Biochemist: The target is a VOC domain-containing protein: MGNPILKQIGTVFIPVSDIDKAKDWYCDIFGFNGDGEILFGHLYVIQLEGTGIVLDSKIYSPEKTFQTPAFHFNTNNIEEAYQYMQSKGVKLLTGIENNHYFNFEDLDGNRLMVCKC

The starting antibody Fv is: VH: EVKLVESGGGLVKPGGSLKLSCAASGFKVKHHMMSWIRQTPEKRLEWVATIVGLRGNTYYPDSVKGRFTISKDNARNTLYLQMSSLRSGDTALYYCTRFDFVNPEETVWGQGTTVTVSS VL: DVLMTQTPLSLPVSLGDQASISCRSSQSLVDINGITNLEWYLQKPGQSPKLLIYKVSNRLSGVPDRFSGSGSGTDFTLKISRVEAEDLGVYYCFQLGVNSQTFGSGTKLEIK

Here is the predicted structure of the unmutated complex.
Amino acid sequence: MGNPILKQIGTVFIPVSDIDKAKDWYCDIFGFNGDGEILFGHLYVIQLEGTGIVLDSKIYSPEKTFQTPAFHFNTNNIEEAYQYMQSKGVKLLTGIENNHYFNFEDLDGNRLMVCKC
Amino acid sequence: EVKLVESGGGLVKPGGSLKLSCAASGFKVKHHMMSWIRQTPEKRLEWVATIVGLRGNTYYPDSVKGRFTISKDNARNTLYLQMSSLRSGDTALYYCTRFDFVNPEETVWGQGTTVTVSS
Amino acid sequence: DVLMTQTPLSLPVSLGDQASISCRSSQSLVDINGITNLEWYLQKPGQSPKLLIYKVSNRLSGVPDRFSGSGSGTDFTLKISRVEAEDLGVYYCFQLGVNSQTFGSGTKLEIK
């Protein structure tokens, strides 16, 4: 019998406290198109190449935010990405590590990562 | 066209209060690092306040901390500076600015609004 | 707070001269990533300041190559290799940060 689970990751769910504010923030910070609708009052889908992000306000509590990065965003220039985040007032948790990555927080304290990979 | 227009300057007595406005066009204030910079009669340029991004963190030099408050109204796309306990040393031309770490050509200055603190 | 000191406060020159302006900070301007956001502005009478140099030594688009910036840590220099009439005005160094933004005292470049 073959494995019925596909070898892919569908989407990454991010717990957010306020779906409208989170949509605005993620679309501003990462340049996503803000045209999509908030589904069922608590979901916002951000489609990416190969995978996607779902902002979800129903899975949020202060204890359920990412305490370590579970994935990373990519960049071709880690220094420009860091400075871009500074200009946007993003809470930066580290400097650039090994000329390679840095950690930051979203509005709700989810620990996230940008990586030059 | 990206533009910043300050208003609300005027003559005020020491100890008084004044609120400055900066109307922005061509971009959304809520997404950027915005500052008030003042120029004294002696032509010194002095930073007085910054508010950054959607999080809206604020920063001040010690010289105005507790007396000045930067704020914004995202619906009106307007930046404010509330000044209180004004002193003669606060007399200056007050500029609204947008700074950017990545794209320095994105730096924008308004024309300024004059505040005079005099008896 | 970061303090920024410029010398000289007034710099009289003849057209065609080289001009050199110093800026010194009270503490290192090198950030956690080794980047220095030190800028130079020129303000002409009746105008708002205009950016010339960013990150110590990079000229903004349209700034003539007779302008050059250098330095590191706490000591920075702006040089103008051949002063022209359009270069006259007040020059400011500036450290750009999120929680601290400081201008130098200013240097007036003027004709002898």

Structural biologist: All the structures and binding effects we discuss are computed predictions rather than measurements.

Biochemist: Number each chain sequentially, with H: for heavy, L: for light and no prefix for the target. What does H:L54Y/H:F101L do?

Structural biologist: The modelled interface improves, making this the running best. H:Tyr54 keeps leucine's contacts with Asp24 and Trp25 and also reaches Leu107. H:Leu101 stops packing against Ser87 but retains the backbone hydrogen bond to it, and still meets Gln83 and Gln86. The ring's greater reach may help, though neither mutation is tested alone.

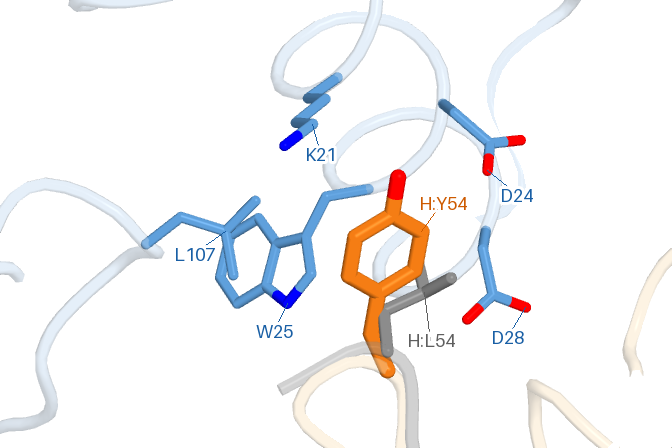
H:L54Y near Asp24, Trp25 and Leu107, with the old side chain gray, the new one orange and target residues blue. Here and below, any dashes link polar atoms that lie close in one sampled model; the discussion ignores those that don't recur across predictions.

Biochemist: What about H:G53D/H:L101D?

Structural biologist: Predicted binding is much weaker, and no reliable pose emerges. H:Gly53 lies near Lys88 and Gly89, perhaps without room for a side chain, while aspartate at H:101 could bury a charge against the glutamines. Both are dropped.

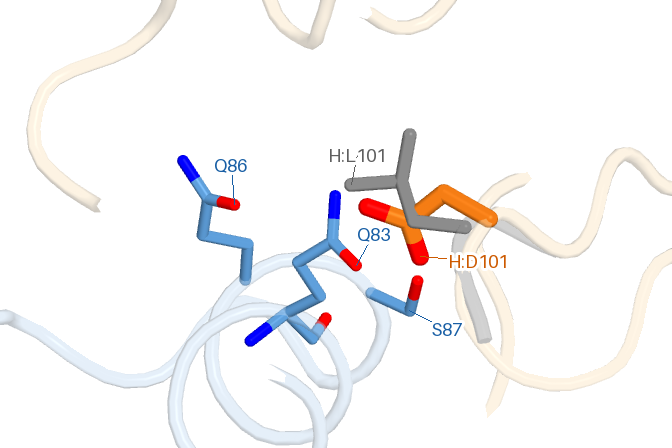
H:L101D laid onto the earlier design's pose, with Gln83, Gln86 and Ser87.

Biochemist: And H:Y54W/L:I32V?

Structural biologist: It is a predicted loss, so the running best stands. Tryptophan may fit tyrosine's site poorly, or valine may fall short of Gly95, which L:Ile32 contacts. The pose is too uncertain to tell.

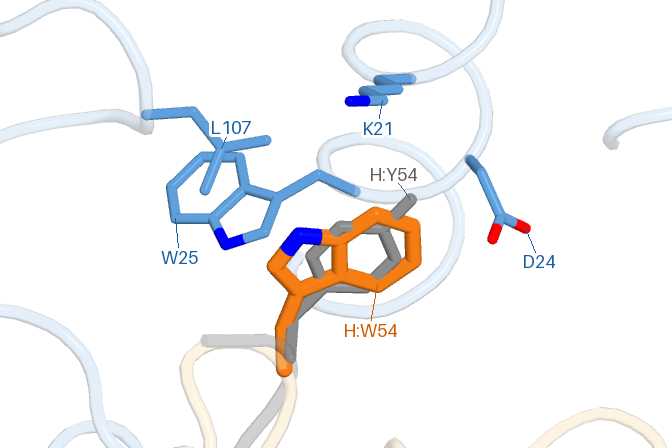
H:Y54W beside Asp24, Trp25 and Leu107.

Biochemist: How does H:V102Y/L:N33L fare?

Structural biologist: The modelled interface deteriorates sharply, leaving no dependable placement, and neither is kept. H:Val102 nestles against helical Glu80, Gln83 and Tyr84, where tyrosine may be too large. L:Asn33 contacts Tyr82 and hydrogen-bonds to the Ile96 backbone, a bond leucine's side chain cannot make.

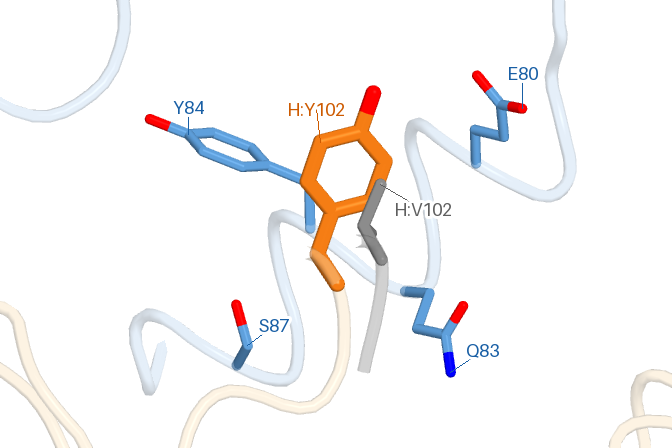
H:V102Y with Glu80, Gln83 and Tyr84.

Biochemist: What follows from H:R55D/L:V98S?

Structural biologist: This step is predicted to weaken binding and is discarded. H:Asp55 loses arginine's hydrogen bond to the Asp106 backbone and only grazes Leu107. L:Ser98 gives up most of valine's contact with Gln86, and H:Tyr54 no longer rests on Asp24. Either shortened reach or lost nonpolar surface could be responsible.

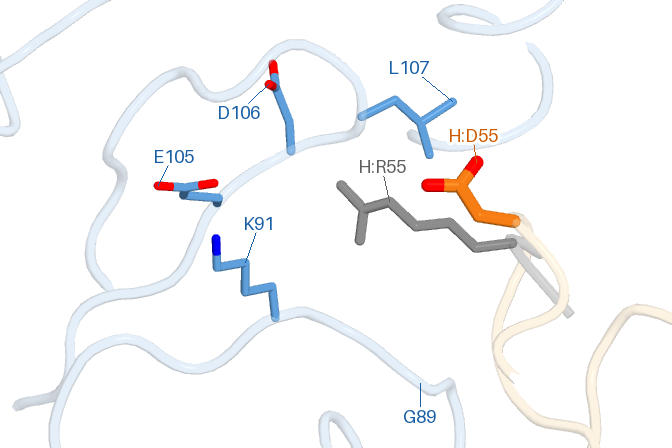
H:R55D near Asp106 and Leu107.

Biochemist: What about H:G53F/H:N57L?

Structural biologist: That gives a large predicted loss, and both are set aside. The original residues only brush the target around Gly89, and the variant cannot be placed reliably. Phenylalanine may crowd a spot suited to glycine.

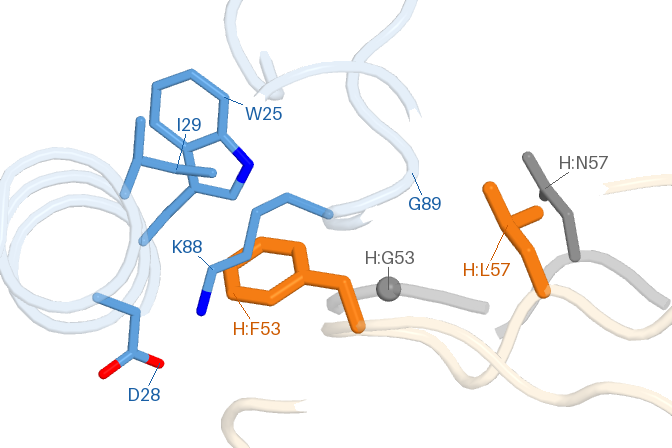
H:G53F/H:N57L with Trp25, Lys88 and Gly89.

Biochemist: And H:V52Y/H:N57Y?

Structural biologist: The modelled interaction gets much weaker, so neither carries forward. H:Val52 sits against Gly89 in a target loop, with H:Asn57 nearby. Two rings might obstruct that close approach, but there is no trustworthy pose to confirm it.

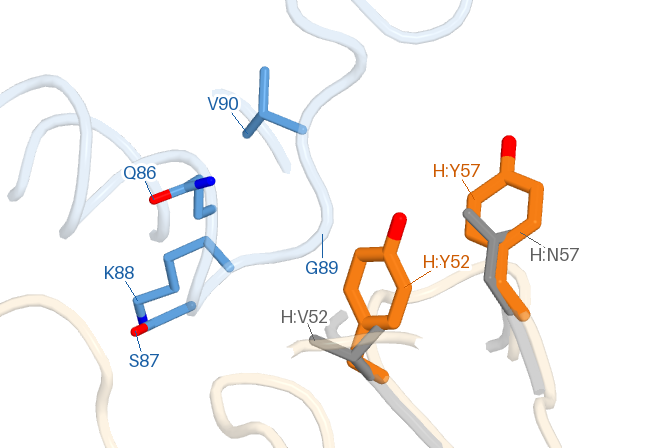
H:V52Y/H:N57Y laid onto the earlier design's pose, with Lys88, Gly89 and Val90.

Biochemist: What happens with H:Y54V/H:L101Y?

Structural biologist: Predicted binding is far weaker, the pose is uncertain, and the running best stays. Valine probably covers less of the Trp25 patch. Phenylalanine fits at H:101 in the starting design, so any penalty from tyrosine there may involve its hydroxyl.

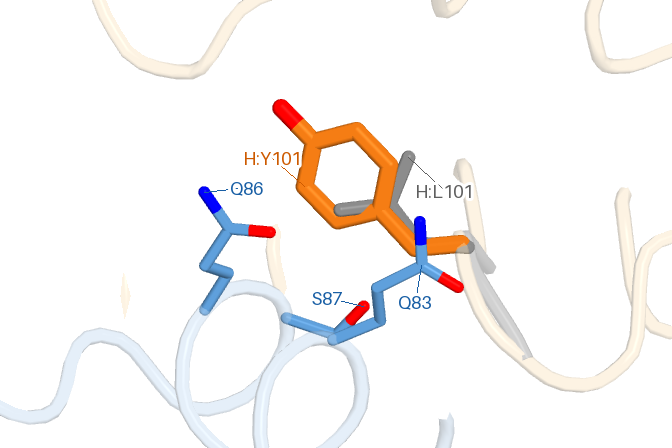
H:L101Y beside Gln83, Gln86 and Ser87.

Biochemist: How about H:H31R/H:G53W?

Structural biologist: The modelled interface deteriorates greatly, with no settled pose, and the pair is dropped. H:His31 hydrogen-bonds to Asp28 and, through its backbone, to Lys88. Arginine could disturb that fit despite complementing Asp28's charge. Every step replacing H:Gly53 so far fares badly, although always with a second mutation.

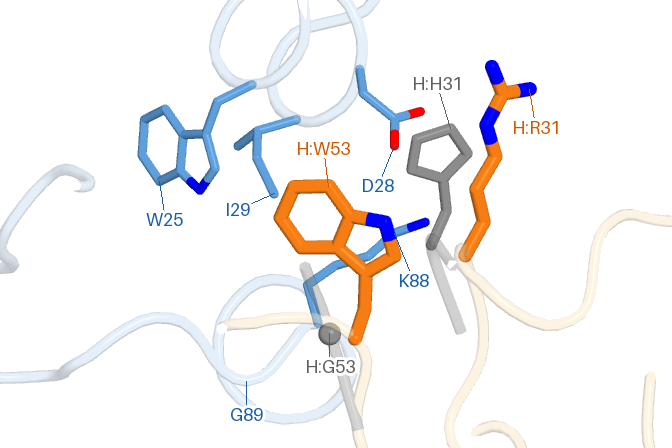
H:H31R/H:G53W with Asp28, Lys88 and Gly89.

Biochemist: What does H:R55E/H:T107I do?

Structural biologist: It is predicted to strengthen binding and becomes the running best. H:Glu55 loses the Asp106 bond and most contact with Leu107, while H:Tyr54 gains contact with Lys21. Neither residue at H:107 steadily touches the target, so the contacts do not readily explain the gain. It does suggest that negative charge at H:55 is not enough to explain the earlier loss with aspartate.

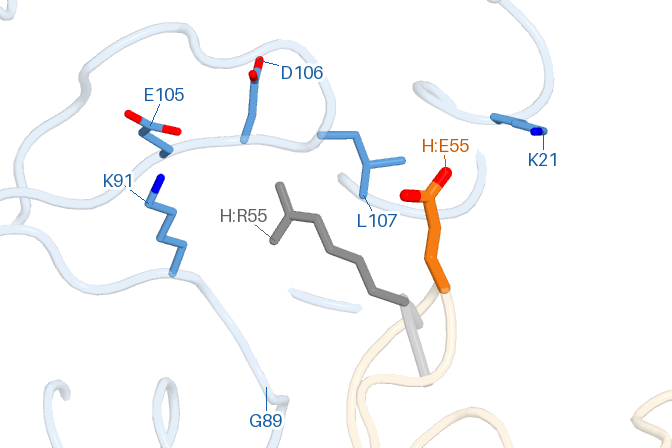
H:R55E with Lys21, Asp106 and Leu107.

Biochemist: And H:Y54E/L:I32F?

Structural biologist: The predicted loss is large, and neither stays. H:Glu54 keeps Trp25 but loses Lys21, Asp24 and Leu107, whereas L:Phe32 meets Gly95 as isoleucine does. That points toward glutamate, which removes the ring and may repel Asp24, without clearing phenylalanine.

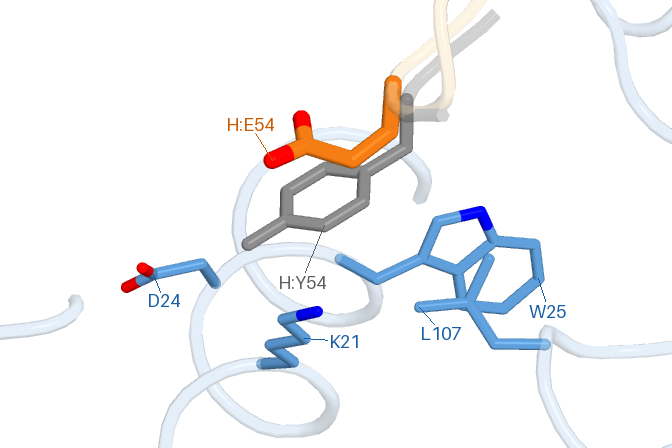
H:Y54E among Lys21, Asp24, Trp25 and Leu107.

Biochemist: What comes of H:Y54H/H:D100A?

Structural biologist: The modelled interaction gets weaker, leaving the running best unchanged. H:His54 holds Asp24 and Trp25 but misses Lys21 and Leu107, although H:Glu55 now leans on Leu107. H:Ala100 loses aspartate's faint contact with Ser87. The smaller side chains may simply cover too little.

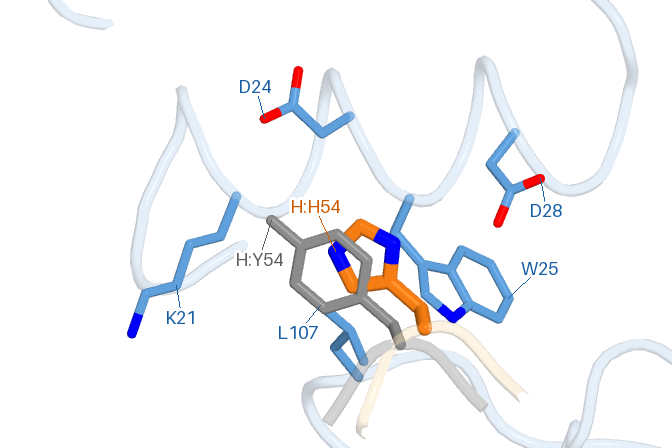
H:Y54H near Asp24, Trp25 and Leu107.

Biochemist: How does H:G56D/H:D100H fare?

Structural biologist: Predicted binding is stronger, and both join the running best. H:His100 settles against Ser87, which aspartate only skims, while H:56 has no steady target contact before or after. H:Tyr54 gains a hydrogen bond to Asp24 but loses Lys21, and H:His31 loses its hydrogen bond to Asp28. Fuller packing on the helix plausibly helps offset those losses.

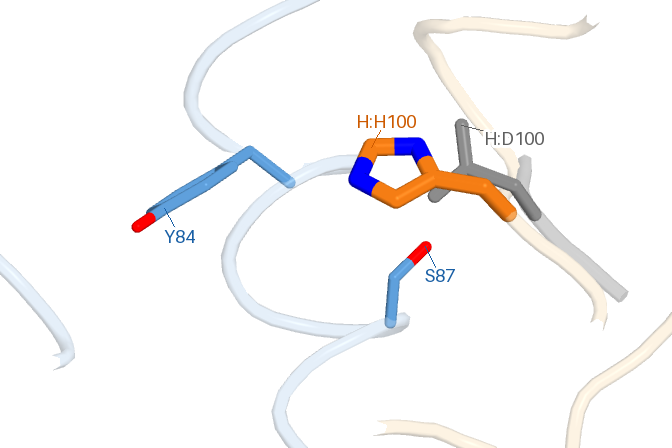
H:D100H beside Tyr84 and Ser87.

Biochemist: What about L:I32E/L:S100L?

Structural biologist: This step brings a predicted gain and is kept. L:Ile32 by now only brushes Tyr82 and Gly95, whereas L:Glu32 hydrogen-bonds to Tyr82. A carboxylate is a good acceptor for a tyrosine hydroxyl, which may explain the gain. Neither residue at L:100 makes lasting target contact, though an indirect effect is possible.

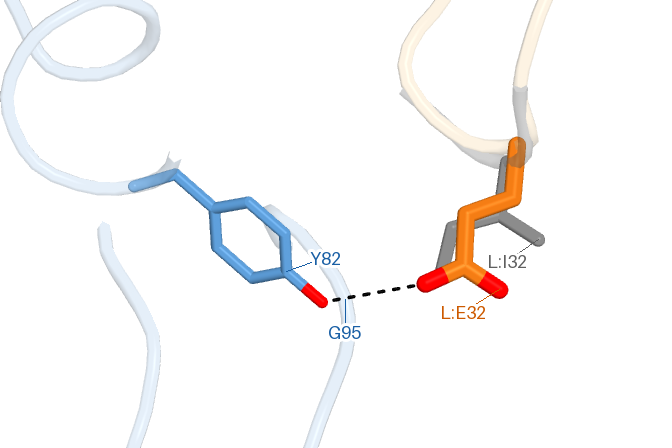
L:I32E with Tyr82 and Gly95.

Biochemist: Which design is best overall?

Structural biologist: That one, with a confidently modelled interface and much stronger predicted binding than the start. It carries H:L54Y/H:R55E/H:G56D/H:D100H/H:F101L/H:T107I and L:I32E/L:S100L.

Its sequence is: VH: EVKLVESGGGLVKPGGSLKLSCAASGFKVKHHMMSWIRQTPEKRLEWVATIVGYEDNTYYPDSVKGRFTISKDNARNTLYLQMSSLRSGDTALYYCTRFHLVNPEEIVWGQGTTVTVSS VL: DVLMTQTPLSLPVSLGDQASISCRSSQSLVDENGITNLEWYLQKPGQSPKLLIYKVSNRLSGVPDRFSGSGSGTDFTLKISRVEAEDLGVYYCFQLGVNLQTFGSGTKLEIK

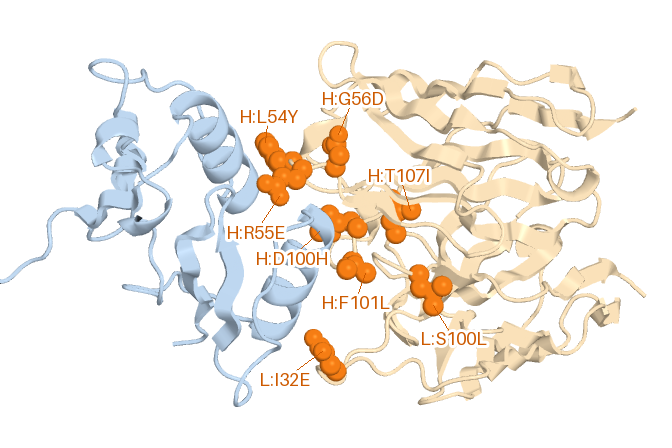
The final complex, with the target pale blue, the binder pale orange and side chains that differ from the start as orange spheres.

Biochemist: So what does this target want from a binder?

Structural biologist: The predictions favor tyrosine at H:54, spanning Asp24, Trp25, Asp28 and Leu107 and hydrogen-bonding to Asp24. Beside it, H:Lys30 forms a salt bridge with Asp24, and H:His31 rests on Asp28. Along the helix from Glu79 to Lys88, they favor aliphatic packing from H:Leu101, H:Val102, L:Ile35 and L:Val98, plus H:His100 against Ser87. Polar partners complete the site: L:Glu32 for Tyr82, L:Asn33 for the Ile96 backbone, and L:Asn37 and L:Lys55 for Gln83.

They also favor keeping H:Val52 and H:Gly53 small near Gly89. They disfavor swapping H:Tyr54 for tryptophan, histidine, valine or glutamate, putting aspartate or tyrosine at H:101, and adding bulk at H:102 while removing the amide at L:33. Because the mutations come in pairs, each single-position preference remains an inference.